# Shaping an antibody against a PTS EIIA domain

How can a binder cover exposed leucines while accommodating the charged side chains around them? Burying hydrocarbon is favorable, but taking water away from a charge is costly unless a partner replaces it. This site on a PTS EIIA type-2 domain-containing protein poses that problem to an antibody Fv.

Target sequence: MGSKKRVFEQAGVLFEAHLGLARSVIFDSLFAREKLGSTGLGQGVAIPHGRIKGLKQAAGAFMRLASPVPFDSPDGRPVNLLFILLVPEQATEEHLQILSELAQRFSDRAFRENLQQASDVTAVISLFQA

Starting antibody: VH: EVQLVESGGGLIQPGGSLRLSCAASGFRIPKHEMSWVRQAPGKGLEWVSVIDVEGYIFYADSVKGRFTISRDNSKNTLYLQMSSLRAEDTAVYYCARDHILYIAYWGQGTMVTVSS VL: DIQMTQSPFTLSASVGDRVTITCRASQSIRKNLNWYQQKPGKAPKLLIYAADELQSGVPSRFSGSESGTDFTLTISSLQPEDFATYYCQQKNLSSATFGQGTKVEIK

Computed backbone of the complex, before any changes:
């Protein structure tokens, strides 16, 4: 799975399956935000995000890729850990706090390493809740 | 190579206005978070303002309502419009390319002196 | 607001010395602390981010650590080019706070 575009397509499928949102709406929002400037953080991590009309509360999904994908990250490294964040259209400072908290979590080397080693969804959820 | 070059500093009387410019090369300003940080002579660093990729803007309380950050994509330039200047605004002003949690790229600064 | 208190304000040392600089946060900030070096007349340079991650191109004699809200920058063997002022910093997307600075001077 060698492209940023394919990653956003997969994210669209994931959110459609779990939240009933149209996958094309999700893809378009994520891609539009990404075209403004890369959401890669470095160290193999990205936090793609976008505003969604009709969404009532923020929704997130974690993706771990088997093969890292080029993401135009500031350190030039490809990305295999992603947290996709969808926010309500009217969200303002609230979503910046969520992004800051996610970035702070992903800046921790132990957290990234534990996410790479996690064997199932329960382990992943426990890492984010700690 | 990422480079940031500030200009527009100088001597100004209290109550006056100045516009600082920061010319960027090696990257496109609208694709990155951009900040201004200042340093009064002999003093420490003080964050001033940031504009993010989506265009959200934040200011330090000390400059809110007096300073305006902006960018011009066609000139690849960041600006700081300063008005109602005070003696305590005297500082070297650095342009910086921000990252969410740290600042990796800095210009060499431009000096602003506010004095009667 | 989060306040960052550095100590000492000034430190005299000789080449080869082990130097430690401390920064205390007024509340928990996890590992969200950066260290910068600034030489006279120059812009600051990022040394360490996320408390202990060494920035590319920074010599390995620099290291960072934390215990609770206390953060430490260590230079294991001071070199002539390391005489400078060091700043800690906490920041998020909408604000940033620097410590007061620690000047490392030649003894």
């Amino acid at each position: 799975m060698g492209s940023k575009k394919r990653v956003f397509e997969q994210a669209g499928v994931l959110f459609e399956a779990h939240l009933g949102l149209a996958r094309s709406v999700i893809f378009d929002s994520l891609f539009a935000r990404e075209k403004l400037g890369s959401t890669g953080l470095g160290q193999g991590v990205a936090i793609p995000h976008g505003r969604i009309k009709g969404l009532k509360q923020a929704a997130g999904a974690f993706m771990r890729l088997a093969s890292p994908v080029p993401f135009d990250s500031p350190d030039g490294r490809p990305v295999n850990l992603l947290f996709i964040l969808l926010v309500p259209e009217q969200a303002t400072e609230e979503h910046l706090q969520i992004l800051s908290e996610l970035a702070q979590r992903f800046s921790d080397r132990a957290f990234r390493e534990n996410l790479q080693q996690a064997s199932d969804v329960t382990a992943v959820i426990s890492l984010f809740q700690a | 190579e990422v480079q940031l070059v500030e200009s527009g500093g100088g001597l100004i009387q209290p109550g006056g206005s100045l516009r600082l410019s920061c010319a960027a090369s090696g990257f496109r300003i609208p694709k990155h978070e951009m900040s201004w940080v200042r340093q009064a002579p002999g003093k420490g660093l003080e964050w001033v303002s940031v504009i993010d990729v989506e265009g959200y803007i934040f200011y330090a309380d000390s400059v809110k309502g007096r300073f305006t950050i902006s960018r011009d994509n066609s000139k690849n330039t960041l600006y700081l419009q300063m008005s109602s200047l005070r003696a305590e605004d005297t500082a070297v002003y650095y342009c910086a390319r921000d990252h969410i949690l740290y600042i990796a790229y800095w210009g060499q600064g431009t000096m602003v002196t506010v004095s009667s | 607001d989060i306040q960052m208190t550095q100590s000492p304000f000034t430190l005299s040392a000789s080449v080869g010395d082990r130097v430690t600089i401390t920064c205390r946060a007024s509340q928990s900030i996890r590992k969200n602390l950066n260290w910068y070096q600034q030489k006279p007349g120059k812009a600051p340079k990022l040394l360490i981010y996320a408390a202990d991650e060494l920035q590319s191109g920074v010599p390995s004699r620099f290291s960072g650590s934390e215990s609770g809200t206390d953060f430490t920058l260590t230079i294991s063997s001071l070199q002539p080019e390391d005489f400078a002022t060091y700043y800690c910093q906490q920041k998020n997307l909408s604000s940033a706070t620097f410590g007061q600075g620690t000047k490392v001077e030649i003894k």

Numbering is sequential along each chain. All structures and outcomes here come from computational prediction, not measurement. Each design is compared with the baseline, the best design so far.

## Heavy-chain E54->D + Y56->Q

Does this pair improve, impair or maintain binding? It likely impairs it severely.

In the baseline, heavy-chain E54 rests against target R33, while Y56 hydrogen-bonds to target R51 and touches H95. The variant cannot be placed reliably on the target, so its contacts cannot reveal which shortened side chain matters.

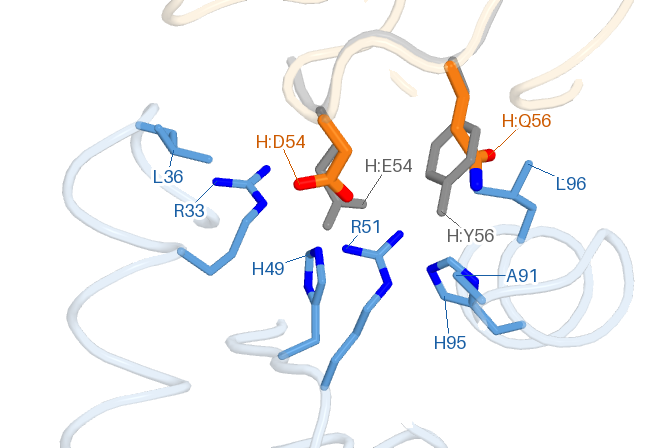
Heavy-chain E54->D + Y56->Q near target R33, R51 and H95, with old side chains gray, new ones orange and target residues blue. Only one of the repeated predictions is pictured each time, with dashes for its possible hydrogen bonds; some don't hold up in repeat predictions, and the text doesn't count them.

## Heavy-chain I100->N

Does predicted binding rise after I100->N? No, it falls.

Isoleucine lies against target L41 and A103, whereas asparagine keeps only L41. A polar amide probably suits this nonpolar patch poorly. Elsewhere, light-chain L93 loses target L96, and new bonds from heavy-chain E54 to target R33 and H49 do not compensate.

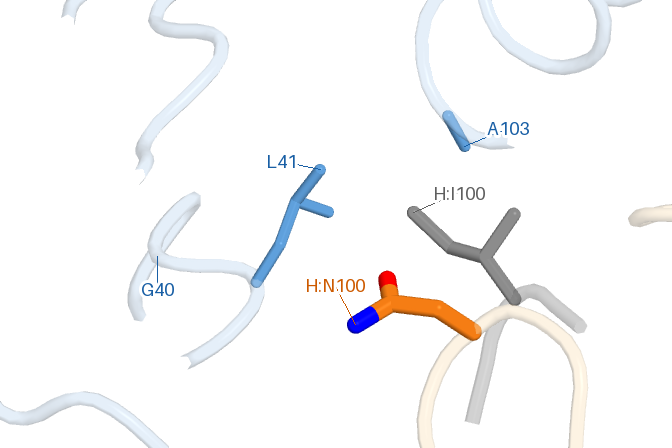
Heavy-chain I100->N beside target G40, L41 and A103.

## Heavy-chain E54->L + light-chain R30->G

Suppose both changes are present: is this a poorer binder? Yes, it is predicted to be far poorer.

Leucine removes a negative charge beside target R33, while glycine removes a positive charge near target R105. The latter might relieve repulsion, but no dependable bound structure emerges, and neither change can be blamed alone.

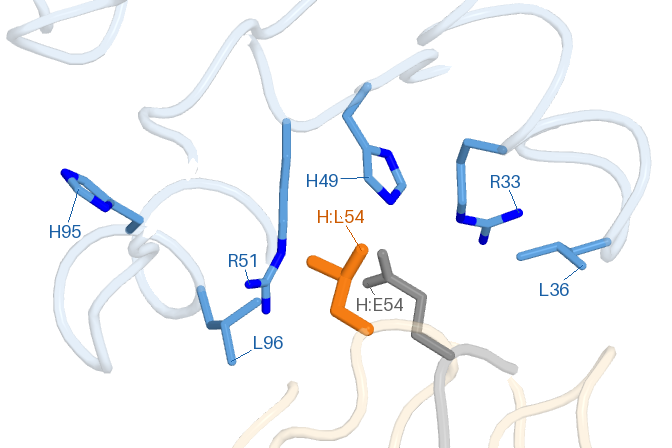
Heavy-chain E54->L near target R33, H49 and R51.

## Heavy-chain K31->G + D52->Y

Is this variant predicted to bind more strongly? No, it appears comparable.

Glycine gives up lysine's hydrogen bond to the target K35 backbone, while tyrosine settles against target L96, which aspartate only grazes. Heavy-chain E54 and Y56 gain polar contacts, but heavy-chain F58 loses target L96 and heavy-chain H99 loses its hydrogen bond. Gains and losses plausibly cancel.

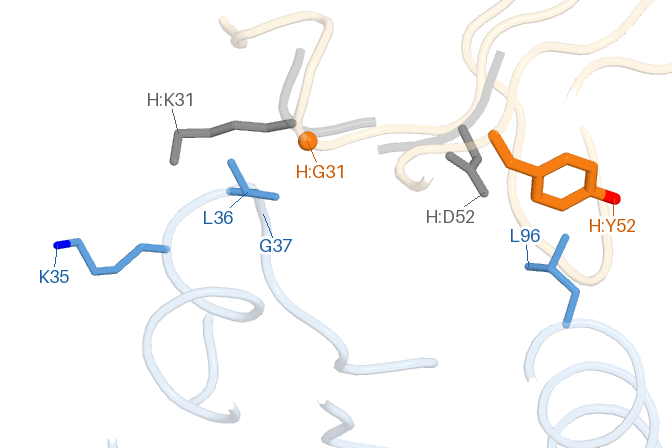
Heavy-chain K31->G + D52->Y with target K35, G37 and L96.

## Heavy-chain I100->Y + A104->P

Does this pair improve, impair or maintain binding? It likely improves it, and both changes enter the baseline.

Tyrosine covers target L41 and A103 as isoleucine does, and neither residue at heavy-chain 104 touches the target consistently. The contacts leave the gain unexplained. A broader ring or a proline-stiffened loop could contribute.

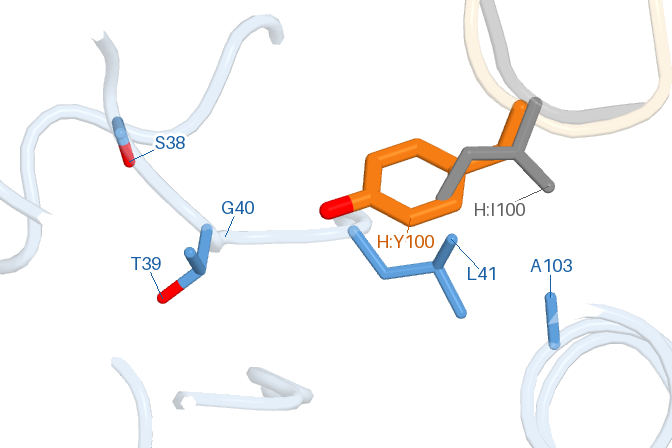
Heavy-chain I100->Y beside target T39, L41 and A103.

## Light-chain S94->L

Does predicted binding rise after S94->L? Yes, it rises, and leucine is carried forward.

Serine has no lasting contact, but leucine reaches target E93 and L96. It probably buries more of this helix's hydrocarbon, extending the patch covered by light-chain L93. Even glutamate offers a nonpolar stem to lean on.

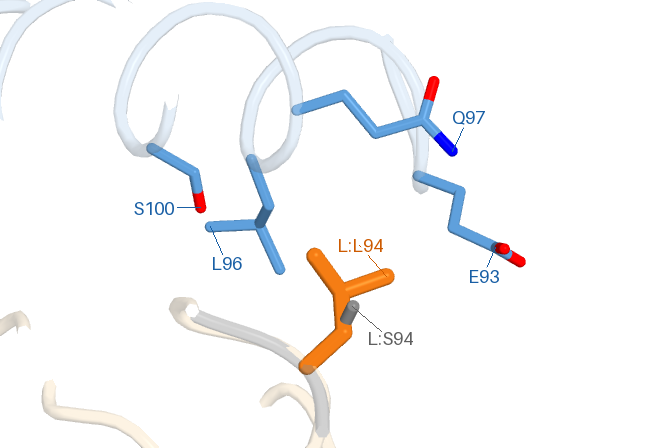
Light-chain S94->L near target E93, L96 and Q97.

## Heavy-chain H99->E + Y102->S

With both changes present, would the antibody be a poorer binder? Yes, weaker binding is predicted.

Histidine hydrogen-bonds to the target L41 backbone and nestles against L41 and P74, while glutamate merely brushes P74. Serine loses tyrosine's faint contact with target L41, and the salt bridge from heavy-chain E54 to target R51 also disappears. Uncovering the target loop may explain the decline.

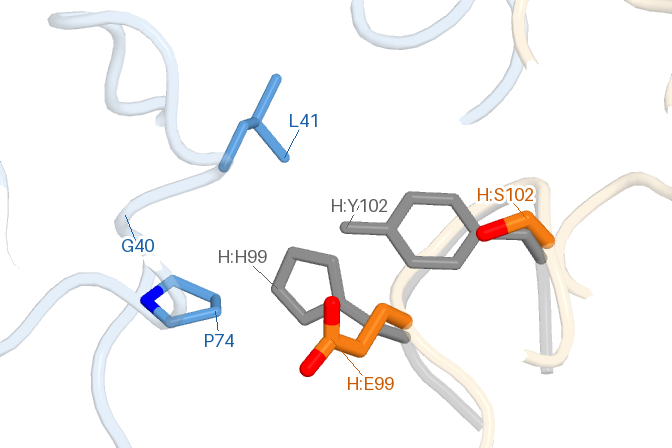
Heavy-chain H99->E + Y102->S beside target G40, L41 and P74.

## Light-chain N92->T

Is the N92->T variant predicted to bind more strongly? No, it appears comparable, so the baseline stands.

Both small polar side chains only skim target S100, suggesting that this exchange has little to gain or lose.

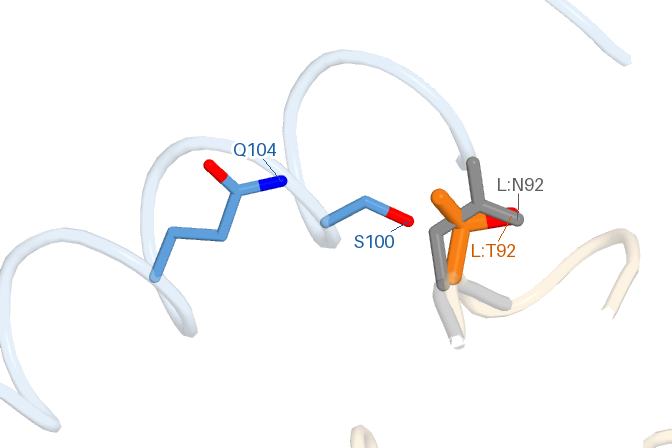
Light-chain N92->T near target S100 and Q104.

## Light-chain R30->K + D52->T

Do these changes improve, impair or maintain binding? They likely impair it greatly.

Lysine keeps the positive charge but lies against target Q104 instead of R105. Threonine loses aspartate's salt bridge to target R109, and neighboring light-chain E53 loses its bridge to target R112. Disrupted charge pairing is a plausible cause, although the changes are not tested separately.

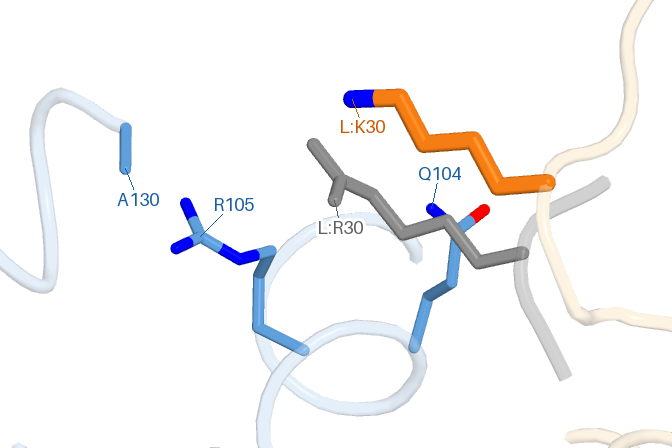
Light-chain R30->K near target Q104, R105 and A130.

## Heavy-chain D52->N + Y56->E

Does predicted binding rise after this pair? Yes, it rises, and both join the baseline.

Glutamate replaces tyrosine's hydrogen bond to target R51 with a salt bridge, taking over that pairing from heavy-chain E54, and hydrogen-bonds to target H95. Asparagine, like aspartate, hardly reaches target L96, but removing that charge may ease repulsion within the acidic binder loop. Either change could contribute.

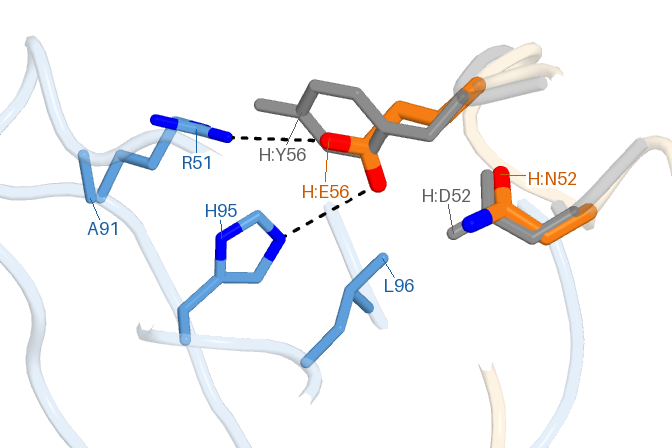
Heavy-chain D52->N + Y56->E with target R51, H95 and L96.

## Heavy-chain F58->N + H99->F

Suppose both changes are made: is this a poorer binder? Yes, it is expected to be poorer.

Asparagine gives up most of the ring's contact with target E93 and L96. The new phenylalanine still covers target L41 and P74 but cannot form histidine's hydrogen bond. Light-chain contacts with target S107 and R112 also vanish, so the cost may be shared.

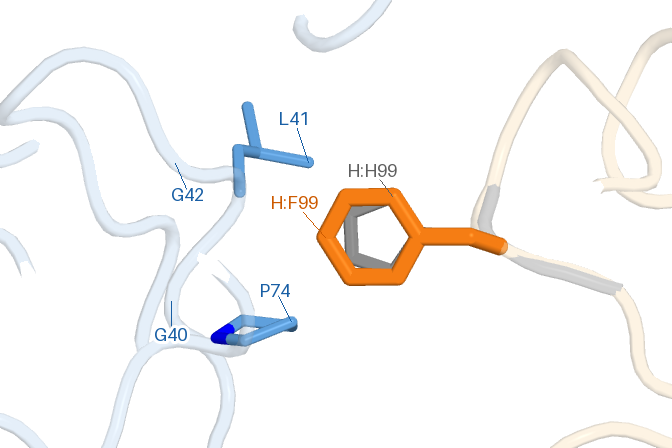
Heavy-chain H99->F beside target L41 and P74.

## Heavy-chain H99->R + Y100->S

Is this variant predicted to bind more strongly? No, it appears to bind more weakly.

Arginine retains target P74 but loses L41, including the backbone hydrogen bond. Serine only grazes target L41 and A103 and lacks the bond that tyrosine makes to the target T39 backbone in this baseline. Together they probably fit the loop less snugly.

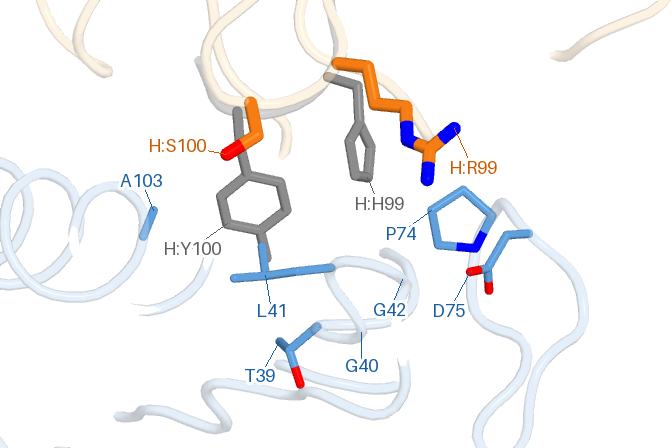
Heavy-chain H99->R + Y100->S near target T39, L41, P74 and A103.

## Heavy-chain L101->V + light-chain Y49->L

Does this pair improve, impair or maintain binding? It likely maintains it, and neither change is kept.

Valine preserves leucine's contacts with target A103 and Q104. Light-chain position 49 trades a glancing contact with target Q43 for one with S107. Hydrogen bonds to target H95 and T39 disappear, perhaps offset by a salt bridge from light-chain K31 to target D108.

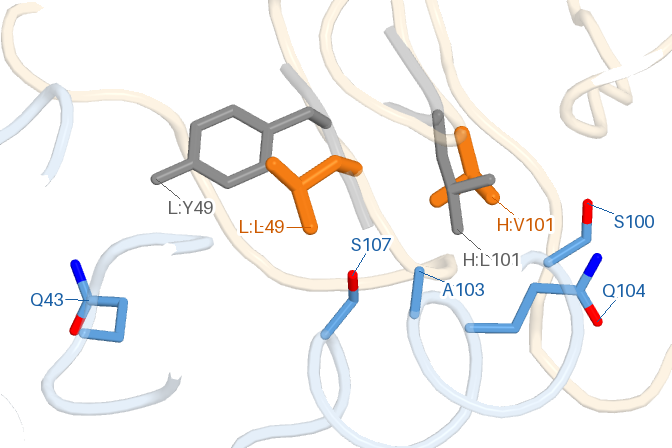
Heavy-chain L101->V + light-chain Y49->L with target Q43, A103, Q104 and S107.

## Heavy-chain K31->M + E56->Q

Does predicted binding rise after these changes? No, it stays flat, leaving the baseline in place.

Methionine sits against target G37, which lysine now only brushes. Glutamine gives up target R51 and H95 for a hydrogen bond to the T92 backbone. Heavy-chain E54 resumes its salt bridge with target R51, suggesting that either glutamate can serve this arginine.

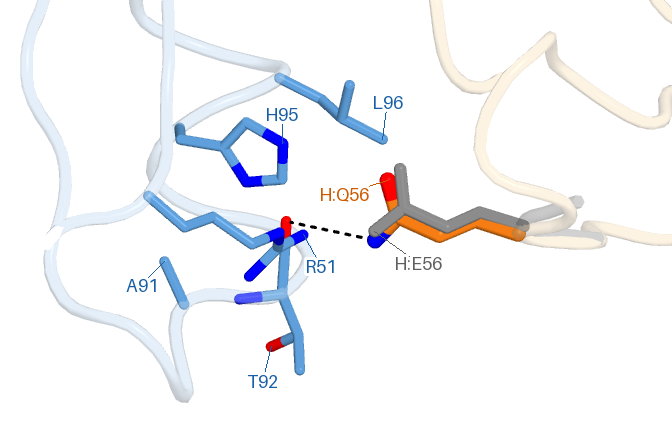
Heavy-chain E56->Q near target R51, T92 and H95.

## Heavy-chain F58->L

Would F58->L make a poorer binder? No, it is predicted to be about as good as before, and phenylalanine stays.

Leucine keeps target E93 but loses L96, and contacts with target T39 and S107 lapse elsewhere. The aromatic ring seems dispensable, perhaps because light-chain L93 and L94 also cover target L96.

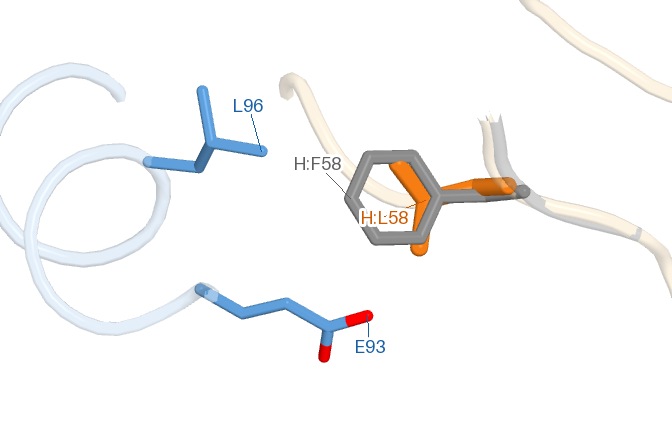
Heavy-chain F58->L beside target E93 and L96.

## What the predictions favor

The best design combines heavy-chain D52->N + Y56->E + I100->Y + A104->P with light-chain S94->L. Its interface is confidently modelled, and it is predicted to bind far better than the starting antibody.

Final sequence: VH: EVQLVESGGGLIQPGGSLRLSCAASGFRIPKHEMSWVRQAPGKGLEWVSVINVEGEIFYADSVKGRFTISRDNSKNTLYLQMSSLRAEDTAVYYCARDHYLYIPYWGQGTMVTVSS VL: DIQMTQSPFTLSASVGDRVTITCRASQSIRKNLNWYQQKPGKAPKLLIYAADELQSGVPSRFSGSESGTDFTLTISSLQPEDFATYYCQQKNLLSATFGQGTKVEIK

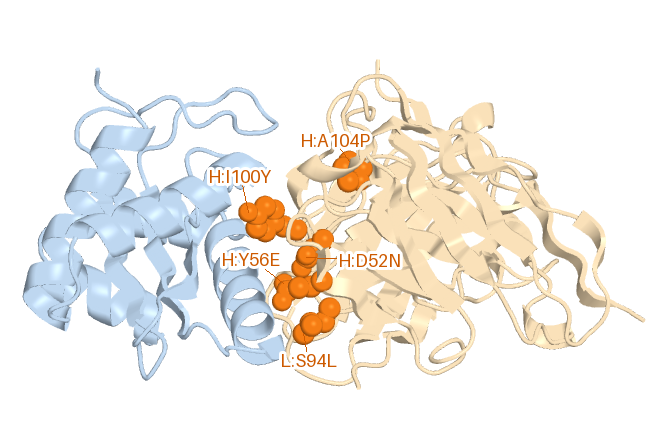
The final complex, with the target pale blue, the binder pale orange and changed side chains as orange spheres.

The predictions favor nonpolar coverage around target L96, supplied by light-chain L93 and L94, with phenylalanine or leucine at nearby heavy-chain 58. Light-chain S94->L is the only gain traced to a single change. Around target L41, they favor histidine at heavy-chain 99 and a bulky, largely nonpolar residue at 100. Heavy-chain 101 can meet target A103 and Q104 with leucine or valine.

Acidic side chains are favored opposite several arginines: heavy-chain 54 and 56 face target R33 and R51, while light-chain 52 and 53 face target R109 and R112. Glutamine appears tolerable at heavy-chain 56 when E54 remains.

The predictions discourage small polar residues at heavy-chain 100. They also caution against replacing heavy-chain E54 or H99, or light-chain R30 or D52, although that evidence comes entirely from paired changes.